# Reading a nanobody interface with a DUF1905 protein

The target, a DUF1905 domain-containing protein from Flavobacteriales: MNLKKRGSIKYEFTTKMWQSSGKGGWYFVSLPHKLAEEIRKNLKSEEEGWGRLKAKAQIGNSEWETAIWFDSKHETYLLPLKAEIRKKEKLETGKDIQTILWI

The starting binder, a nanobody (VHH): QVQLQESGGGLVQAGGSLRLSCTTSGFTLSDYEMSWFRQAPGEEREFVGRIRWFIGSTRYADSVKGRFTISRDNAKNTFYLQMNSLKTEDTAVYYCAAAGIDSFDAYWGQGTQVTVSS

A model of the two together, with the target as the first chain:
């Protein structure tokens, strides 16, 4: 495990997209709590800024380099969903989105 | 294009206060996590505190909680660390950092020295 190249561990989940409060708020999917707990246990030492992990994300036909952000209040990671991806994949708030992460 | 510059470091006696500034250019603060880190000689860089404007969350290291406060002045593009009740253990070079929400790019300032004497 410690010799394993970062970005080779695959995680898959399905959760709903939500928008943070306020005008122009960002869109996210949250990781399921148990998956976030597993990731945090194994990779907390790799976090930057106390809760940031490099990741590659895939939704539908889109893959992109990004980061996931640990929200200590709710003990889960957030994946930001930029406008380009939301438009291309026709994502809608409140609908289930199957997401793949390599971390 | 993205630039961060710390200022406000110096020599202060234990129990005193100091305010660090991080002047920013080339980005929109709401799209970034802003952080303070510090590094004492011979030590690894240590997290001090951060604010994530995009979800409205703030977190401080336990060693500074209650004594240090992060704030901003959007009109001046400036990010602050107010340090109160300073201890000799707070002696370090302090760095501001910014990390973009939708990419893994991070930017760092050059650091400002804070020295707390007894």
């Amino acid at each position: 495990m410690n010799l394993k190249k970062r970005g080779s561990i695959k995680y898959e989940f399905t959760t709903k997209m939500w928008q943070s409060s306020g005008k122009g708020g960002w869109y996210f999917v949250s990781l399921p709590h148990k998956l976030a707990e597993e990731i945090r246990k194994n990779l907390k030492s790799e976090e930057e800024g106390w809760g940031r992990l490099k990741a590659k994300a895939q939704i539908g036909n889109s893959e992109w380099e990004t980061a996931i952000w640990f929200d200590s209040k709710h003990e889960t990671y957030l994946l930001p969903l930029k406008a380009e991806i939301r438009k291309k994949e026709k994502l809608e708030t409140g609908k289930d989105i199957q997401t793949i992460l390599w971390i | 294009q993205v630039q961060l510059q710390e200022s406000g470091g110096g020599l202060v006696q234990a129990g005193g206060s100091l305010r660090l500034s991080c002047t920013t250019s080339g980005f929109t603060l709401s799209d970034y996590e802003m952080s303070w880190f510090r590094q004492a000689p011979g030590e690894e860089r240590e997290f001090v505190g951060r604010i994530r404007w995009f979800i409205g969350s703030t977190r401080y290291a336990d060693s500074v909680k209650g004594r240090f406060t992060i704030s901003r002045d959007n009109a001046k593009n400036t990010f602050y660390l107010q340090m109160n009740s300073l201890k000799t253990e707070d002696t370090a070079v302090y760095y501001c950092a910014a990390a973009g929400i939708d990419s893994f790019d991070a930017y760092w300032g050059q650091g400002t020295q804070v020295t707390v004497s007894s």

The site spans strands and loops of the target. The strands supply hydrophobic Phe28, Trp69, Leu78 and Pro80, along with the stretch from Arg52 to Lys54. One loop carries Lys23 and Trp26, and another carries Gly49, Trp50 and Gly51. The nanobody meets this surface mainly through its three binding loops, CDR1, CDR2 and CDR3. Numbering is sequential along each chain and follows no antibody scheme.

All structures and outcomes here, whether gains, losses or ties, are computed rather than measured. Each design is built on the best one so far, the incumbent, and compared with it.

## 1. Positions 52 and 105

What happens when binder Arg52 changes to Ser in CDR2 and Asp105 to Pro in CDR3?

Result: A large predicted loss, so the start remains the incumbent. Binder Arg52 ordinarily hydrogen-bonds to the backbone of target Gly51 and Phe70 and lies against Trp69, while Asp105 only grazes target Arg52. Serine probably lacks the reach, and proline may distort CDR3, but the variant cannot be placed reliably on the target, and neither change can be blamed alone.

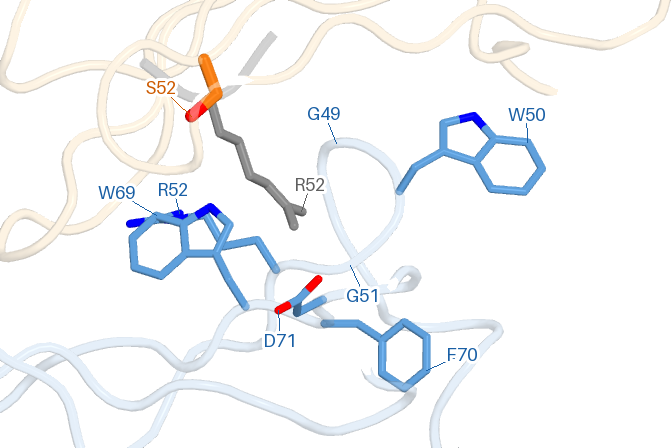
Binder Arg52 to Ser, with the old side chain gray, the new one orange and target residues, including Gly51, Trp69 and Phe70, blue. Only one of the repeated predictions is pictured each time, with dashes for its possible hydrogen bonds; the description keeps to bonds found in a majority of the models.

## 2. Position 105

Does lengthening an acidic side chain, binder Asp105 to Glu, matter?

Result: The change is predicted to be neutral and is not kept. Either acid only brushes target Arg52. Binder Arg52 loses its hydrogen bond to target Gly51 at no evident cost.

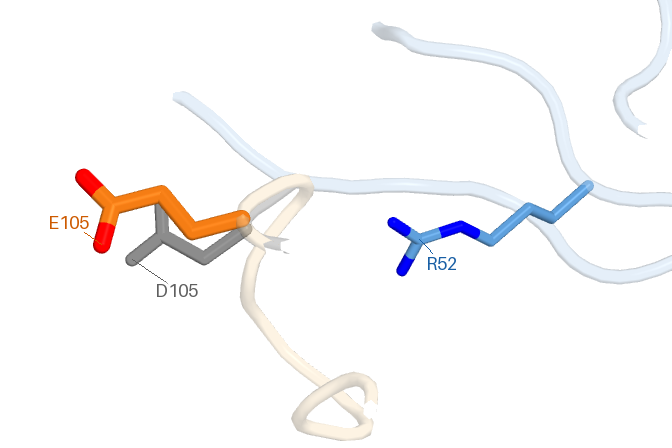
Binder Asp105 to Glu beside target Arg52.

## 3. Position 56

What does adding a charged side chain to CDR2, Gly56 to Asp, do?

Result: This design is predicted to bind better and becomes the incumbent. Glycine has no persistent contact, whereas aspartate lightly touches target Ser21, Gly22 and Lys23. Binder Ser30 and Trp53 now rest against Lys23, and Trp53 forms a backbone-to-backbone hydrogen bond with it. The negative charge may help settle this lysine-bearing loop against the binder.

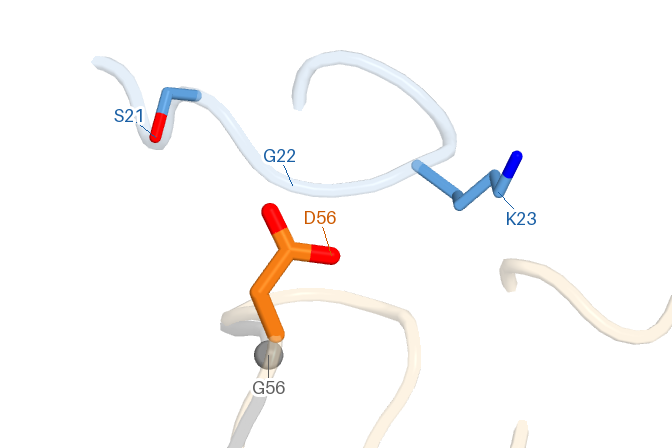
Binder Gly56 to Asp near target Ser21, Gly22 and Lys23.

## 4. Position 98

How does the binder respond to Ala98 to Lys in CDR3?

Result: The modelled interaction gets weaker, and alanine stays. Alanine just reaches target Trp50, while lysine finds no lasting partner. A long, charged side chain may fit poorly at the base of CDR3, though the contacts explain little.

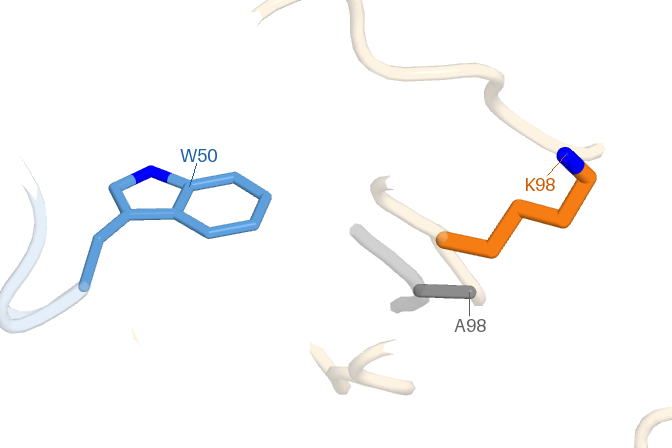
Binder Ala98 to Lys with target Trp50.

## 5. Positions 99 and 101

What follows from enlarging two CDR3 residues, Ala99 to Val and Ile101 to Trp?

Result: The pair is predicted to be strongly deleterious and is dropped. Ile101 nestles among target Trp26, Phe28 and Pro80, its backbone hydrogen-bonded to Trp69. Tryptophan gives up Phe28 and that bond, reaching target Leu81 and Lys82 instead. Val99 keeps alanine's contact with target Trp50 and adds Arg52 and Trp69, but CDR2 loses backbone hydrogen bonds to target Lys23 and Ser20. The combined bulk plausibly shifts the binder out of position.

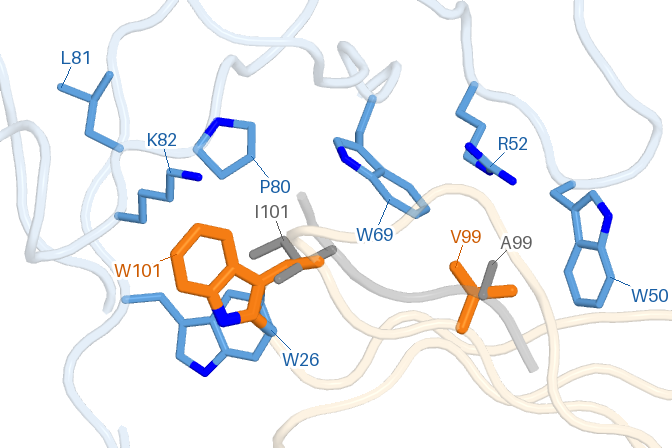
Binder Ile101 to Trp and Ala99 to Val among target Trp26, Trp50, Trp69, Pro80 and Lys82.

## 6. Positions 30 and 101

What about Ser30 to Asp in CDR1, together with Ile101 to Val in CDR3?

Result: A predicted gain, and both changes carry forward. Valine preserves isoleucine's packing with target Trp26, Phe28 and Pro80 and its backbone bond to Trp69. Asp30, like serine, lies against target Lys23, but offers an opposite charge. That attraction is a plausible cause, although the changes are not separated. Elsewhere, binder Phe104 picks up target Glu48, while some contacts with target Gly49, Trp50 and Gly51 lapse.

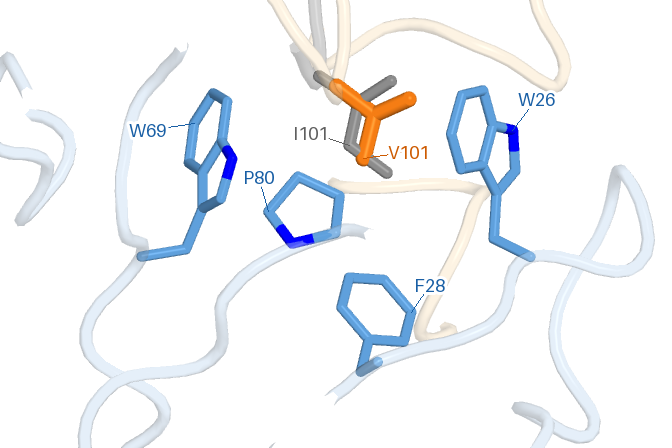
Binder Ile101 to Val among target Trp26, Phe28, Trp69 and Pro80.

## 7. Positions 54 and 102

How does a design with Phe54 to Pro in CDR2 and Asp102 to Ile in CDR3 fare?

Result: It is a far poorer predicted binder, and the incumbent stands. Binder Phe54 normally joins the rings of target Trp26, Phe28 and Trp69 and bonds through its backbone to Ser20, while binder Asp102 leans on Trp26. Proline has neither an aromatic ring nor a backbone NH, making it a suspect. With two changes and no dependable model of the new complex, that remains an inference.

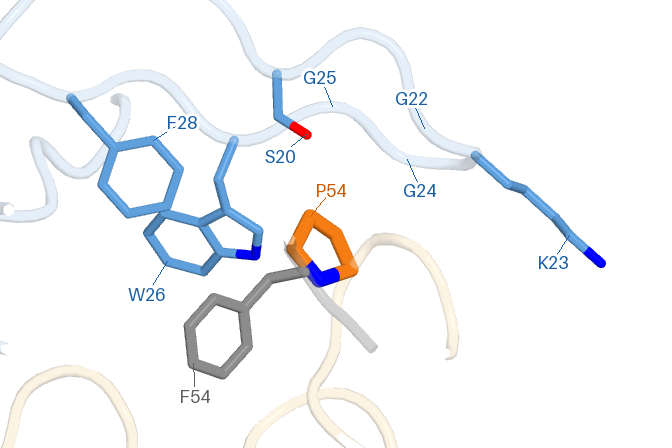
Binder Phe54 to Pro near target Ser20, Lys23, Trp26 and Phe28.

## 8. Position 52

What if binder Arg52 changes to Lys, keeping its positive charge?

Result: The design is predicted to bind worse, so arginine stays. Lysine still lies on target Trp69 and bonds to the Phe70 backbone, but loses the incumbent's bond to the Trp50 backbone. New contacts from other binder residues to target Gly49 and Trp50 do not compensate. Arginine's broad guanidinium group probably bridges separate backbone carbonyls better than lysine's amine can.

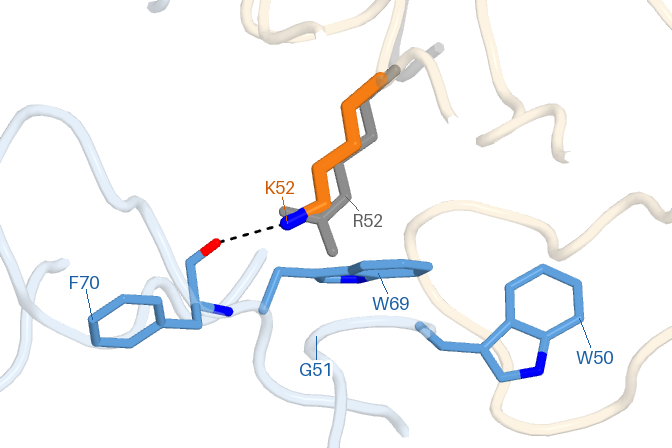
Binder Arg52 to Lys with target Trp50, Gly51, Trp69 and Phe70.

## 9. Position 104

What is the effect of trading a ring for a short branch in CDR3, Phe104 to Val?

Result: Predicted binding is about the same, and the incumbent is retained. Phenylalanine touches target Glu48, Arg52, Leu53 and Lys54, whereas valine touches Lys54, Glu65 and Thr66. Both bond through their backbone to target Arg52, so one set of side-chain contacts seems able to replace the other.

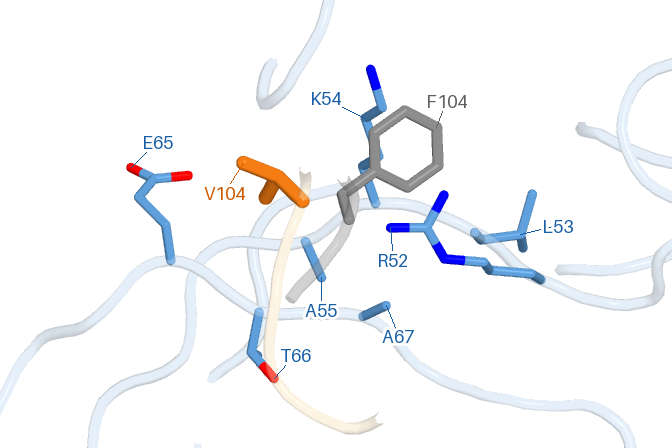
Binder Phe104 to Val near target Arg52, Leu53, Lys54, Glu65 and Thr66.

## 10. Position 105

Does swapping charge for hydrocarbon, binder Asp105 to Ile, make a difference?

Result: There is no clear predicted gain or loss, and aspartate stays. Isoleucine skims target Arg52 just as aspartate does, suggesting that the negative charge contributes little here.

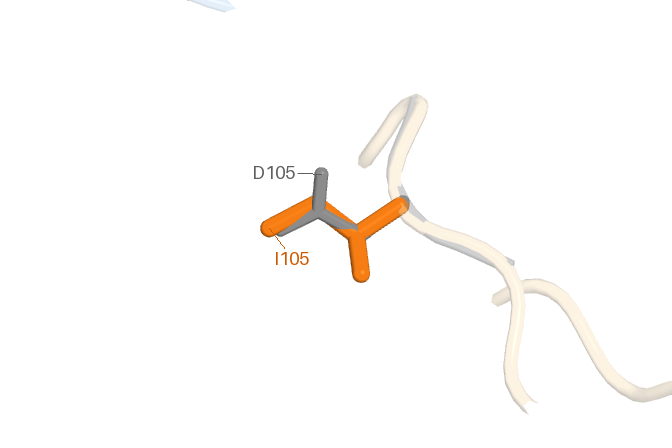
Binder Asp105 to Ile, with no target residue near enough to be drawn.

## 11. Position 100

What happens when Gly100 changes to Pro within CDR3?

Result: The modelled interaction gets stronger, making this the incumbent. Glycine grazes target Trp69, and proline adds only a light touch on target Arg52. Farther away, binder Phe47 meets target Gly49, and binder Arg50 and Arg52 gain bonds to the backbone of Gly49 and Gly51, respectively, though binder Phe104 leaves target Glu48. Proline restricts backbone motion and may hold CDR3 in a shape that suits the site.

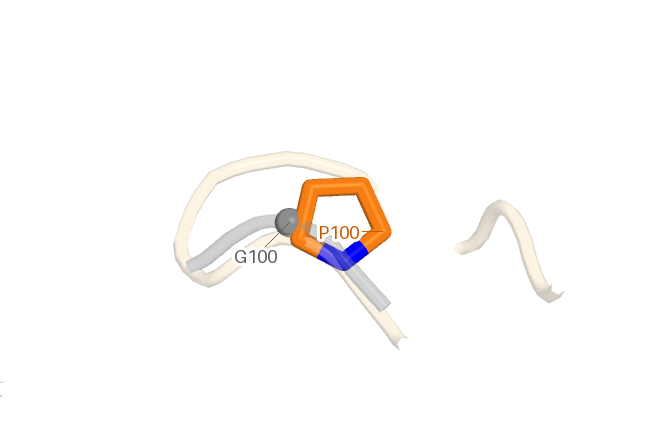
Binder Gly100 to Pro, with no target residue close enough to appear.

## 12. Positions 55 and 97

How do two more polar residues, from Ile55 to Thr in CDR2 and Ala97 to Ser in CDR3, affect the design?

Result: Together they are predicted to be deleterious, and neither is kept. Isoleucine spans target Phe28 and Leu78, but threonine reaches only Phe28. Ser97 loses alanine's contact with target Trp50, as binder Glu33 and Ser35 also leave that ring. Poorer hydrophobic packing at either spot could account for the loss.

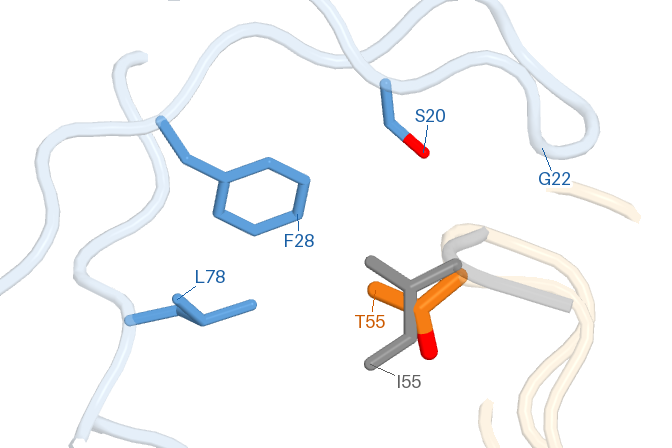
Binder Ile55 to Thr near target Phe28 and Leu78.

## 13. Positions 33 and 101

What comes of Glu33 to Gln in CDR1, with Val101 changed back to Ile in CDR3?

Result: The modelled interaction is essentially unchanged, so the incumbent stays. Isoleucine makes the same contacts as valine. Gln33 remains on target Trp69 and trades packing against Trp50 for a hydrogen bond to its backbone, while binder Ser35 and Arg50 lose contacts with that loop. Both changes appear tolerated, although opposing effects could be cancelling.

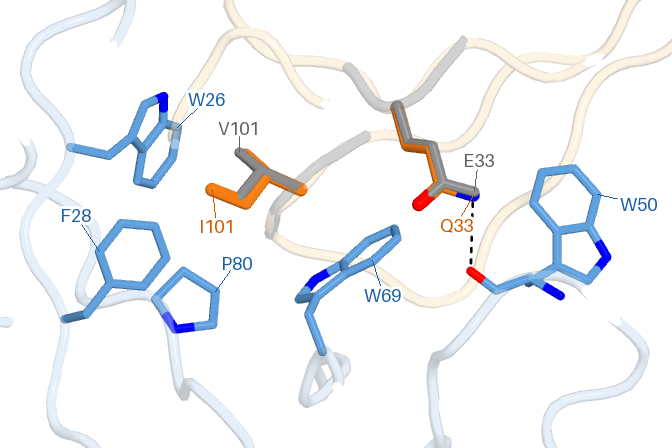
Binder Val101 to Ile and Glu33 to Gln with target Trp26, Phe28, Trp50, Trp69 and Pro80.

## 14. Position 105

What does removing a side chain, binder Asp105 to Gly, do?

Result: It brings a predicted loss and is set aside. Both residues bond through their backbone to target Arg52, but with glycine, binder Ser103 loses its own bond to that residue. Binder Ser35 and Arg50 also lose contacts with target Trp50 and Gly49, while Asp102 gains a backbone bond to target Thr66. Since Glu and Ile are tolerated in earlier incumbents, extra flexibility is a likelier cause than missing charge.

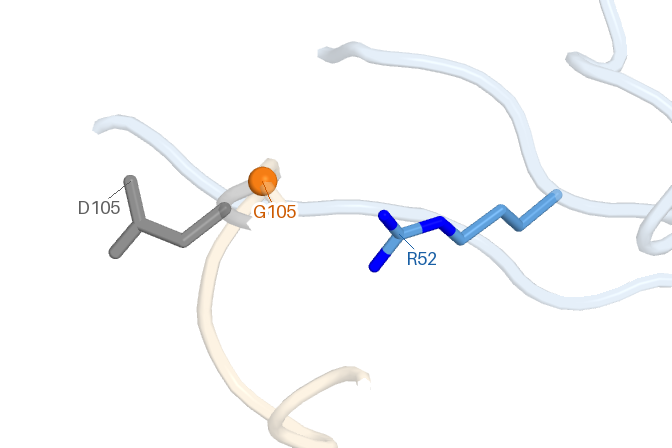
Binder Asp105 to Gly beside target Arg52.

## 15. Positions 33 and 55

How does the binder fare with two new rings, Glu33 to Phe and Ile55 to Tyr?

Result: It is predicted to bind worse, and both changes are dropped. Phe33 keeps glutamate's contact with target Trp69 but misses Trp50. Tyr55 leaves target Phe28 and Leu78 for Asp71, Lys73 and His74, hydrogen-bonding to Asp71. Binder Asp30 and Trp53 also release target Lys23. The new contacts apparently count for less than those surrendered.

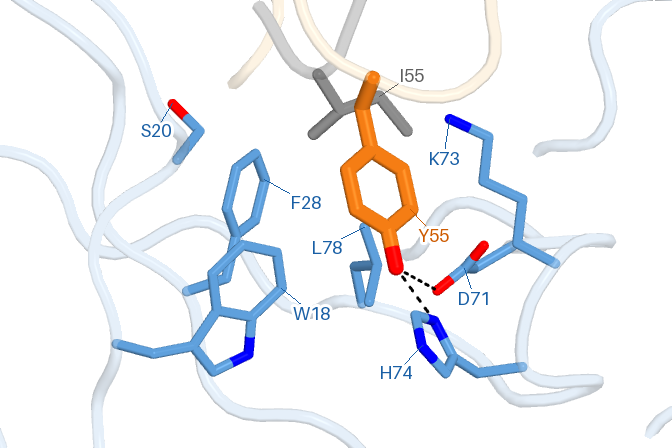
Binder Ile55 to Tyr among target Phe28, Asp71, Lys73, His74 and Leu78.

## 16. Positions 30 and 106

What about Asp30 to Glu in CDR1, paired with Ala106 to His in CDR3?

Result: This is a poorer predicted binder, so the incumbent holds. Glu30 stays against target Lys23. Histidine gives up alanine's packing against target Trp50 and only brushes target Arg52, while binder Ser35 and Ala97 also lose Trp50. Disruption around that tryptophan is a likely explanation, though neither change is tested alone.

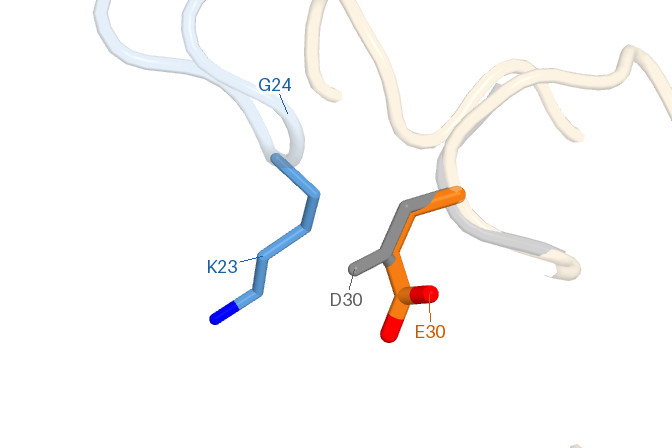
Binder Asp30 to Glu near target Lys23 and Gly24.

## 17. Position 59

What is the effect of Arg59 to Gly in CDR2?

Result: The change is predicted to be neutral and is not adopted. Arginine's hydrogen bond to target Ser72 disappears, as does the contact between binder Ala106 and target Trp50. The bond may add little because water can replace it.

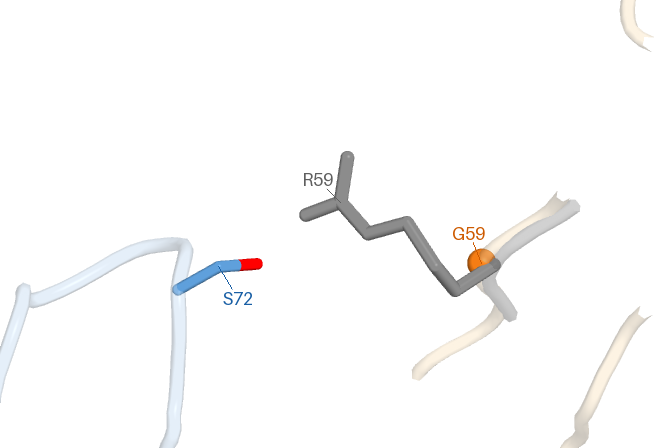
Binder Arg59 to Gly with target Ser72.

## The final design

Design 11 ranks best overall and is predicted to bind far better than the start. It carries Ser30 to Asp, Gly56 to Asp, Gly100 to Pro and Ile101 to Val.

Its sequence: QVQLQESGGGLVQAGGSLRLSCTTSGFTLDDYEMSWFRQAPGEEREFVGRIRWFIDSTRYADSVKGRFTISRDNAKNTFYLQMNSLKTEDTAVYYCAAAPVDSFDAYWGQGTQVTVSS

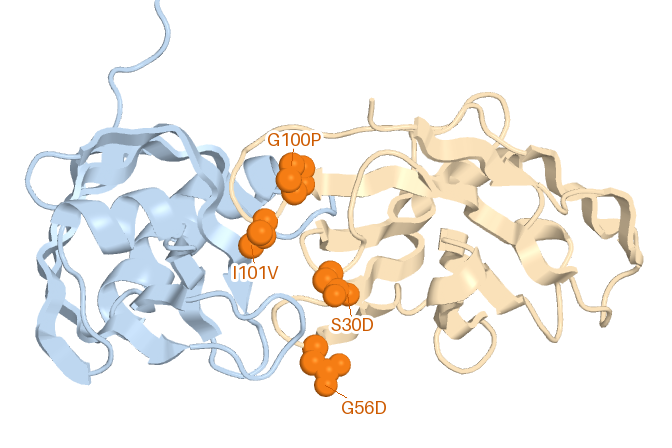
The final complex, with the target pale blue, the binder pale orange and side chains that differ from the start as orange spheres.

## What this target wants from a binder

The predictions favor closely fitted hydrophobic residues against target Trp26, Phe28, Trp69, Leu78 and Pro80: an aromatic ring at binder position 54, isoleucine at 55, and valine or isoleucine at 101. They prefer arginine at binder position 52, where it bridges target backbone groups. They also favor Pro100 in CDR3 and acidic binder residues near target Lys23, with clearer support for Asp56 than for Asp30. Small binder residues at 97, 99 and 106 appear to suit target Trp50.

Binder positions 59, 104 and 105 are more permissive, although glycine at 105 is disfavored, as is lysine at 52 or 98. Paired changes give less certain warnings against proline at 54 or 105, threonine or tyrosine at 55, and extra bulk at 33, 99, 101 or 106. In these models, new contacts do not make up for disturbing the fit around the target's aromatic residues and neighbouring loops.